# Nanobody substitutions against a HEAT repeat protein

The target was a HEAT repeat domain-containing protein from Pseudomonadota.

Target sequence: MNLYNQTLLNEFYSQNFSKEELIKRFDLECYSPAAFISKEIGIASKKENADELEDAITLVFIFNEKDVPVEQLNFLLLEHWHYKHEDIASLLQDIRSESSVECLFKAIQEDYKYLSFDDSYALAIKCIWALGGINNENAKSKLSELCQSDIAIIKSNAENQLARLAHS

Starting nanobody, numbered sequentially along the chain: QVQLVEYGGGSVQAGGYLRLSCVASGSTNLLLDMGWYRQAPGKERELVASIDFGGSTNYADSVKGRFTISRDNAKNTVYLQMNSLKPEDTAVYYCAAKGFKGPRYDYWGQGTQVTVSS

This is the structural model for those sequences.
Amino acid sequence: MNLYNQTLLNEFYSQNFSKEELIKRFDLECYSPAAFISKEIGIASKKENADELEDAITLVFIFNEKDVPVEQLNFLLLEHWHYKHEDIASLLQDIRSESSVECLFKAIQEDYKYLSFDDSYALAIKCIWALGGINNENAKSKLSELCQSDIAIIKSNAENQLARLAHS
Amino acid sequence: QVQLVEYGGGSVQAGGYLRLSCVASGSTNLLLDMGWYRQAPGKERELVASIDFGGSTNYADSVKGRFTISRDNAKNTVYLQMNSLKPEDTAVYYCAAKGFKGPRYDYWGQGTQVTVSS
């Protein structure tokens, strides 16, 4: 991302620089917001640069962009070099792509070091909610497997999703 | 650099309602996701509801349809409207926020007690 845009984002993080002012001034380099963000995710991913990925994900939420390529998000959900897993899980829940079922299920079972002290299981729960939203046979099969979890909060959330889906 | 303060806890009869608020101060442009967690005696802390910077919401299934999370970015405040309260909703409710940057941006309030008597 060019120096002008980096400066704008740093000012946004540090000051009462509004979301609307950031959108107005941000240089998309003649890309659509989705195309710009996908390009920046790709650059950050090749470098395995967590800070650059965080900036790219910030733009997803600033521009309220829903068209980020799902394959990029699926890949990143299982990558351990960054800290945006919960944000990615929430985006995948909104997208509801059947292609995300396997990575969502694997993410529930992964051990992300920076989350090792998080006894809320927020990432796992968000992944369970995303599986419920996809609501295909593969997602329901994965939810059924999670109903056998030794972790009570994972088990109960998977059971709740299957019960909700049975009544809709 | 961010402080979260909860308001609005208390005691109410089953079927009643409460409205919680959480006021954020400090470097509030750092805040991407805000939400409410609760912890009942003898249980693990659980995510109740979250709302991201763009206003997209998530709810635990146990509260869906009864609780509503909302966010006023101009006031740096997140709200939890709790309707049709049940004794099972009795817990300490914590406001939490996650930042745009780094793993160290998990911020927590001190909690507010909600008690629902039958």

All structures and binding changes described here were computed predictions, and none was checked by experiment.

## F100W and P103L

In the binder's CDR3, Phe100 packed against target Thr58 and made a backbone hydrogen bond to Lys84, while Pro103 rested on target Tyr83. Predicted affinity for the mutant went down. No reliable binding pose emerged. Tryptophan may have been too bulky, or leucine may have loosened the loop.

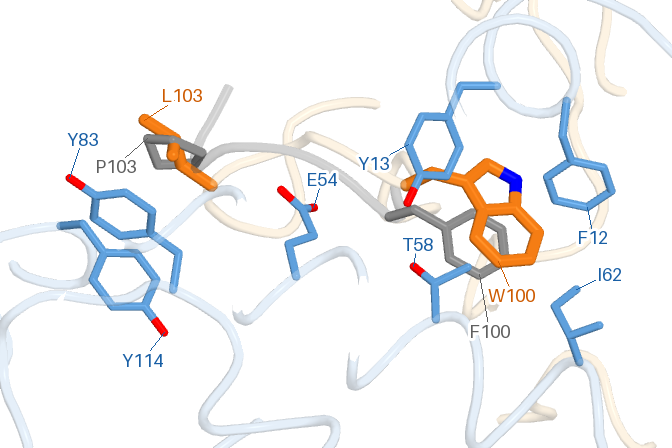
F100W and P103L near target Thr58 and Tyr83, with old side chains gray, new ones orange and target residues blue. Throughout, dashed lines are the polar contacts of just the one model drawn; the text counts only contacts that most of the models share.

## N58S and P103E

Asn58 in CDR2 hydrogen-bonded to target Gln93 and lay against Trp129, and binder Pro103 touched target Tyr83. The two substitutions were predicted to make a weaker binder than the starting design. The mutant's placement was uncertain, but serine may have fallen short of Gln93, and glutamate added charge near an acidic surface.

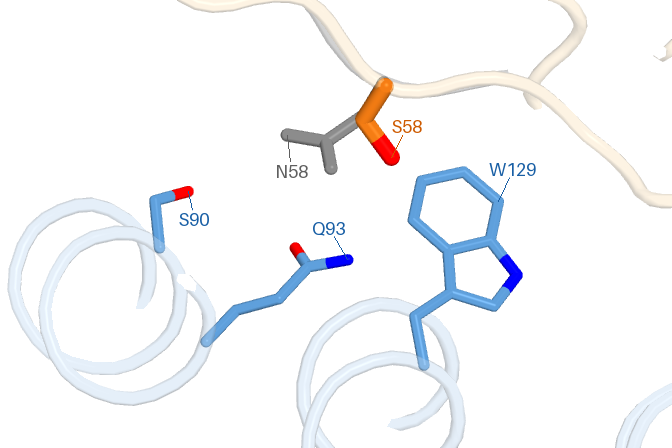
N58S, overlaid on the earlier pose, with target Ser90, Gln93 and Trp129.

## F53I and S56G

In CDR2, Phe53 packed against target Phe12, Lys19 and Ile62, while Ser56 grazed target Lys66 and Asp94. Together, the substitutions appeared binding-neutral in the model, so the starting design remained the running best.

Ile53 touched target Lys19 and Phe61, Gly56 made no lasting contact, and binder Lys98 moved its salt bridge from target Glu86 to Asp87. One hydrophobic contact may simply have replaced another.

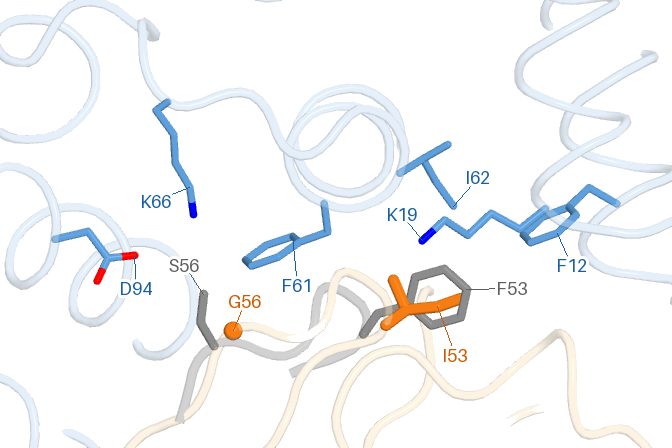
F53I and S56G with target Phe12, Lys19, Phe61 and Asp94.

## F100T and P103L

These substitutions replaced the CDR3 rings resting on target Thr58 and Tyr83. Predicted affinity fell, and the complex could not be modelled with confidence. Threonine may have offered too little packing surface, although P103L, shared with the first mutant, could explain both results.

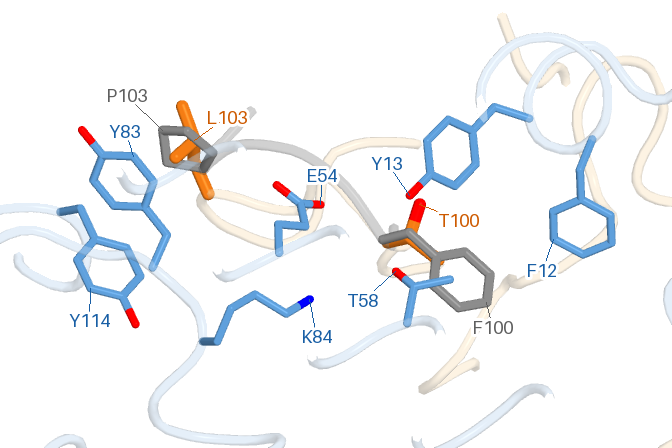
F100T and P103L with target Thr58, Tyr83 and Lys84.

## L32G and K101R

Leu32 in CDR1 contacted target Phe61 and Asp87. Lys101 in CDR3 lay against target Tyr13 and formed salt bridges with Asp51, Glu54 and Asp55. The mutant was expected to bind less well than the running best, and its pose was unresolved. Glycine probably left a gap, and arginine, though still positive, may have fitted the acidic cluster differently.

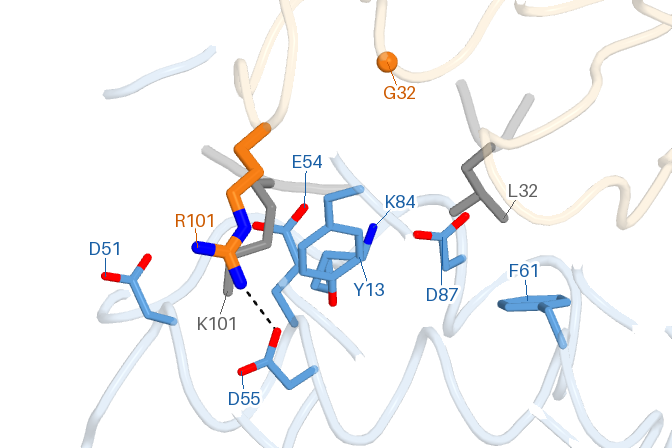
L32G and K101R with target Asp51, Glu54, Asp55 and Phe61.

## N29G

Asn29 in CDR1 touched target Phe12 and hydrogen-bonded to the backbones of Phe12 and Phe17. Taken on its own, N29G appeared to favor binding in the prediction, and this mutant became the running best.

Gly29 made a backbone hydrogen bond to target Gln15. Neighboring Leu30 gained packing against target Phe12 and a backbone-to-backbone hydrogen bond with Tyr13, while binder Lys98 traded target Glu86 for Asp87. Glycine's flexibility probably let CDR1 settle more comfortably on this patch.

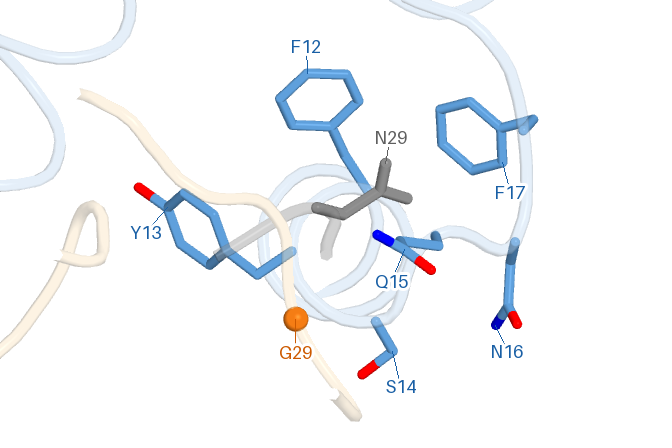
N29G with target Phe12, Tyr13, Gln15 and Phe17.

## K101S and R104H

In CDR3, Lys101 paired with the target's acidic cluster, while Arg104 touched target Tyr114 and Leu115 and formed a salt bridge with Asp118. Predicted affinity dropped sharply, leaving no dependable pose. Removing two positive charges that faced acidic partners was a likely cause, though their contributions could not be separated.

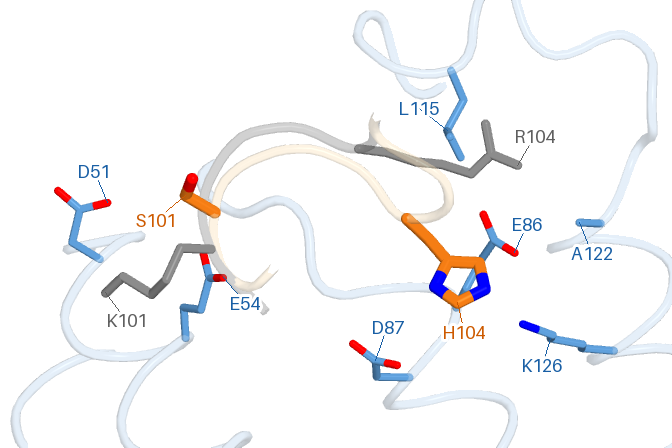
K101S and R104H with target Asp51, Glu54 and Leu115.

## S27T and G102S

Ser27 in CDR1 had no stable target contact, whereas the backbone of Gly102 in CDR3 hydrogen-bonded to target Glu54. The pair was predicted to leave the binder far less potent. No clear pose was available to explain this, but the loop may need a backbone shape that glycine adopts most easily.

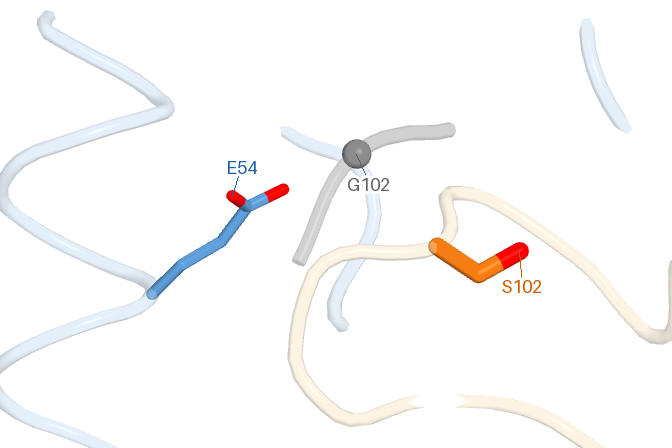
G102S, overlaid on the earlier pose, beside target Glu54.

## L30I and R104P

Binder Leu30 packed against target Phe12 and Gln15 and shared a backbone hydrogen bond with Tyr13. Binder Arg104 reached target Tyr114, Leu115 and Asp118. In the model, the substitutions appeared to disfavor binding, and the mutant had no convincing placement. Proline removed a charge and may have distorted CDR3, or isoleucine's branching may have crowded CDR1.

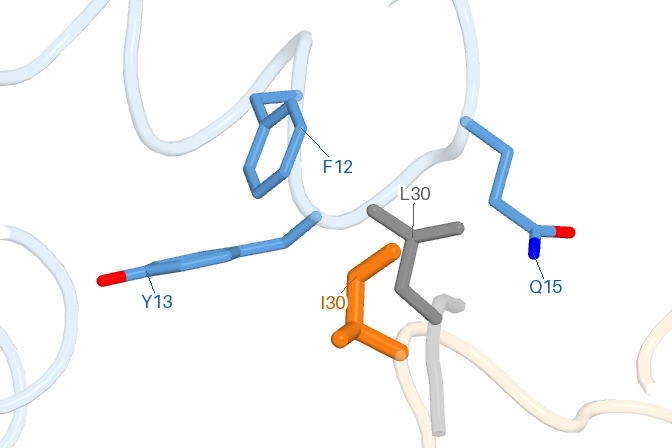
L30I with target Phe12, Tyr13 and Gln15.

## L30F and K98R

Leu30 in CDR1 sat against target Phe12 and Gln15, and Lys98 in CDR3 formed a salt bridge with target Asp87. Predicted affinity went up, and both substitutions joined N29G in the running best.

Phe30 kept both packing partners, though not the backbone bond to target Tyr13. Arg98 bridged to target Glu86 and Asp87 at once, despite lying near the positive Lys126. Arginine's broad charged group may suit these adjacent acids, and the aromatic ring may also have helped.

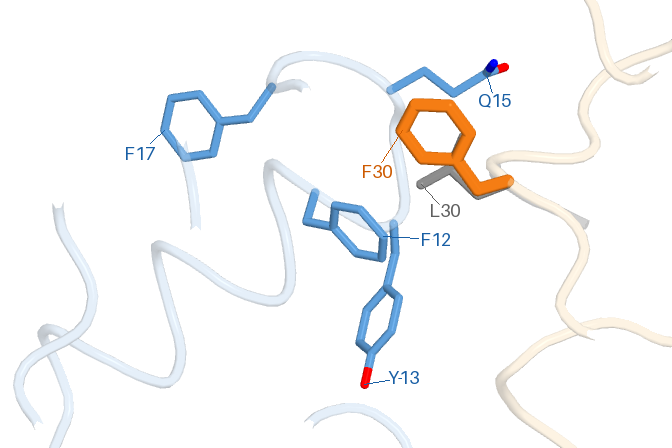
L30F with target Phe12, Tyr13, Gln15 and Phe17.

## P103I

Binder Pro103 still rested on target Tyr83. By itself, P103I appeared strongly unfavorable for predicted binding, and no trustworthy pose was found. Because isoleucine is also hydrophobic, the result suggested that proline's ring shape or backbone constraint mattered more than greasiness.

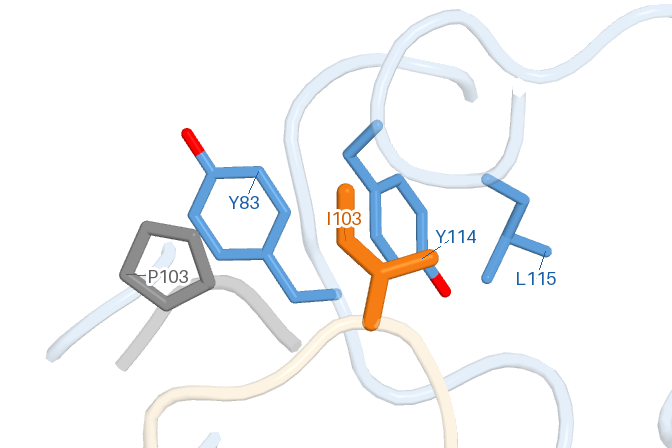
P103I, overlaid on the earlier pose, with target Tyr83, Tyr114 and Leu115.

## D33L and R104K

Asp33 in CDR1 formed a salt bridge with target Lys126, and binder Arg104 leaned on target Tyr114. Computed affinity fell steeply, with the interface left undefined. Leucine may have been too large or nonpolar for its charged surroundings, or lysine may have packed less well than arginine.

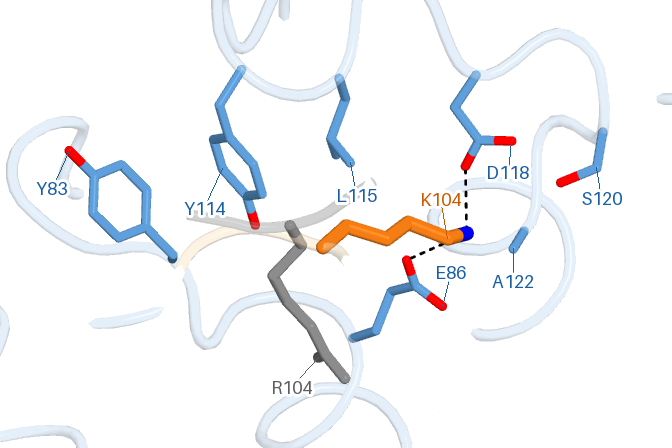
R104K with target Tyr83, Tyr114 and Asp118.

## G29A and G99I

Gly29 in CDR1 now only brushed target Tyr13 and Gln15, and Gly99 in CDR3 skimmed target Lys84. The mutant was expected to bind much more weakly than the running best and could not be placed reliably. Such light contacts did not explain the loss, but either glycine may have been needed for loop shape.

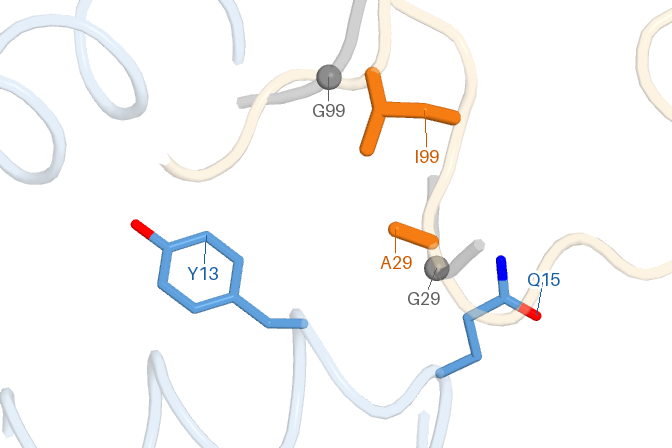
G29A and G99I with target Tyr13 and Gln15.

## P103S

This substitution put a small polar residue in place of the binder proline touching target Tyr83. Alone, P103S appeared to disfavor binding strongly in the calculation, with no settled pose. Serine and isoleucine had now each fared poorly here, pointing to a need for proline itself.

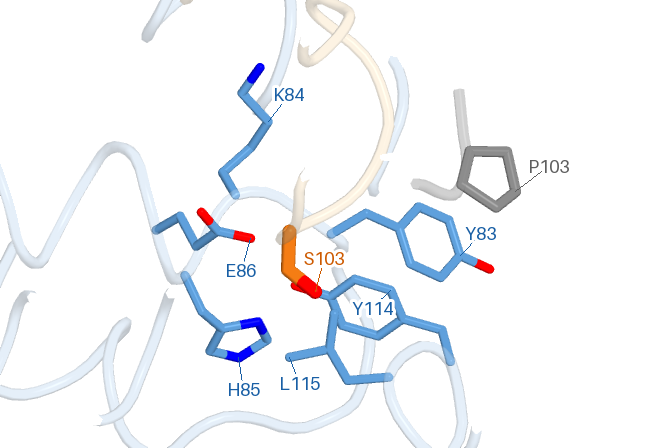
P103S, overlaid on the earlier pose, with target Tyr83, Lys84 and Tyr114.

## F30Y and D33S

In CDR1, Phe30 packed against target Phe12 and Gln15, while Asp33 paired with target Lys126. Predicted affinity rose substantially, and the mutant became the running best.

Tyr30 kept the same partners, while Ser33 gave up the salt bridge and only grazed target Asp87. Elsewhere, binder Leu47 gained packing against target Lys126, Ser56 hydrogen-bonded to target Asp94, and the Ala74 backbone bonded to target Gln15. Serine may have eased repulsion near Asp87 without leucine's nonpolar bulk, but neither substitution was tested alone.

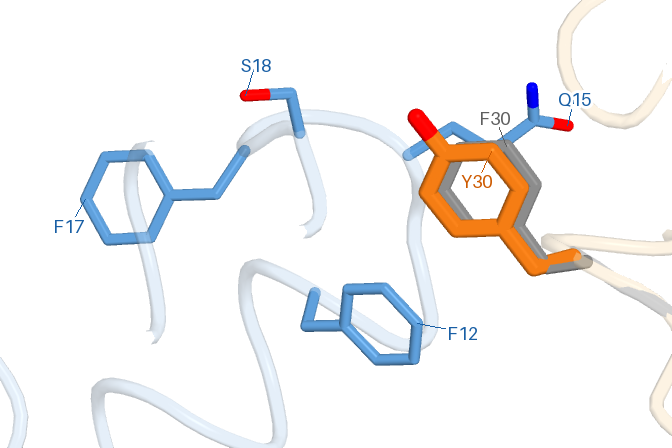
F30Y with target Phe12, Gln15, Phe17 and Ser18.

## L32K and G102A

Binder Leu32 lay against target Phe61 and Asp87, and binder Gly102 lightly touched target Glu54. The substitutions were predicted to make the binder far less potent, and no credible pose emerged. Lysine may have been a poor partner for the Phe61 ring, or alanine, like serine earlier, may have strained CDR3.

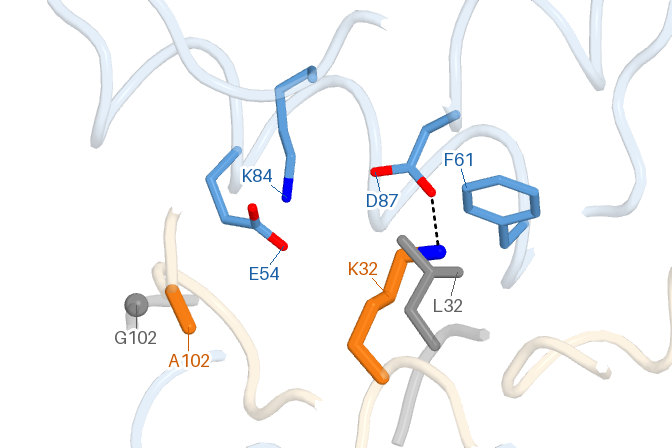
L32K and G102A with target Glu54, Phe61, Lys84 and Asp87.

## S56F and F100Y

Ser56 in CDR2 hydrogen-bonded to target Asp94. Phe100 in CDR3 nestled among target Phe12, Tyr13 and Thr58, with its backbone bonded to Lys84. Together, the substitutions appeared highly unfavorable for modelled binding, and the pose was uncertain. Phe56 lacked the hydroxyl for a hydrogen bond, while Tyr100 may have forced one into a snug site.

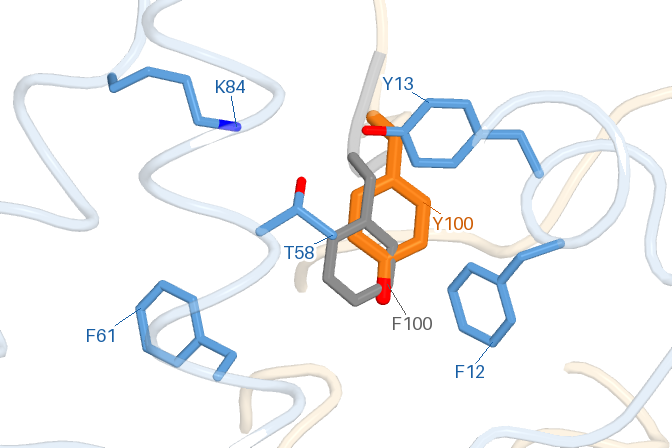
F100Y with target Phe12, Tyr13, Thr58 and Lys84.

## The overall best design

The best design carried N29G, L30Y, D33S and K98R. It was predicted to bind far better than the starting nanobody, with a confidently modelled interface.

Final sequence: QVQLVEYGGGSVQAGGYLRLSCVASGSTGYLLSMGWYRQAPGKERELVASIDFGGSTNYADSVKGRFTISRDNAKNTVYLQMNSLKPEDTAVYYCAARGFKGPRYDYWGQGTQVTVSS

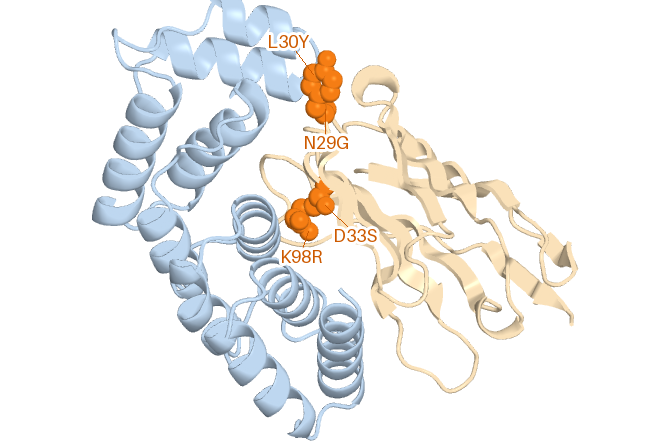
The final complex, with the target pale blue, the binder pale orange and side chains that differ from the start as orange spheres.

## What this target wants from a binder

In CDR1, the predictions favored glycine at 29, an aromatic ring at 30 against target Phe12 and Gln15, leucine at 32 against target Phe61, and a small polar residue at 33. In CDR3, they favored Arg98 facing target Glu86 and Asp87, Lys101 facing target Glu54 and Asp55, Phe100 among target Phe12, Tyr13 and Thr58, and proline at 103. Only positions 29 and 103 were tested singly, so the other preferences are less certain.

Around these loops, the favored design used binder Ser56 and Asn58 to hydrogen-bond with target Asp94 and Gln93. Framework Leu47 packed against target Trp129, and framework Asp61 paired with target Arg164. Binder position 53 appeared to accept phenylalanine or isoleucine.

The predictions argued most clearly against replacing Pro103. They also disfavored mutants that added side chains at binder glycines 29, 99 or 102, or that altered Leu32, Phe100, Lys101 or Arg104, even with a similar residue.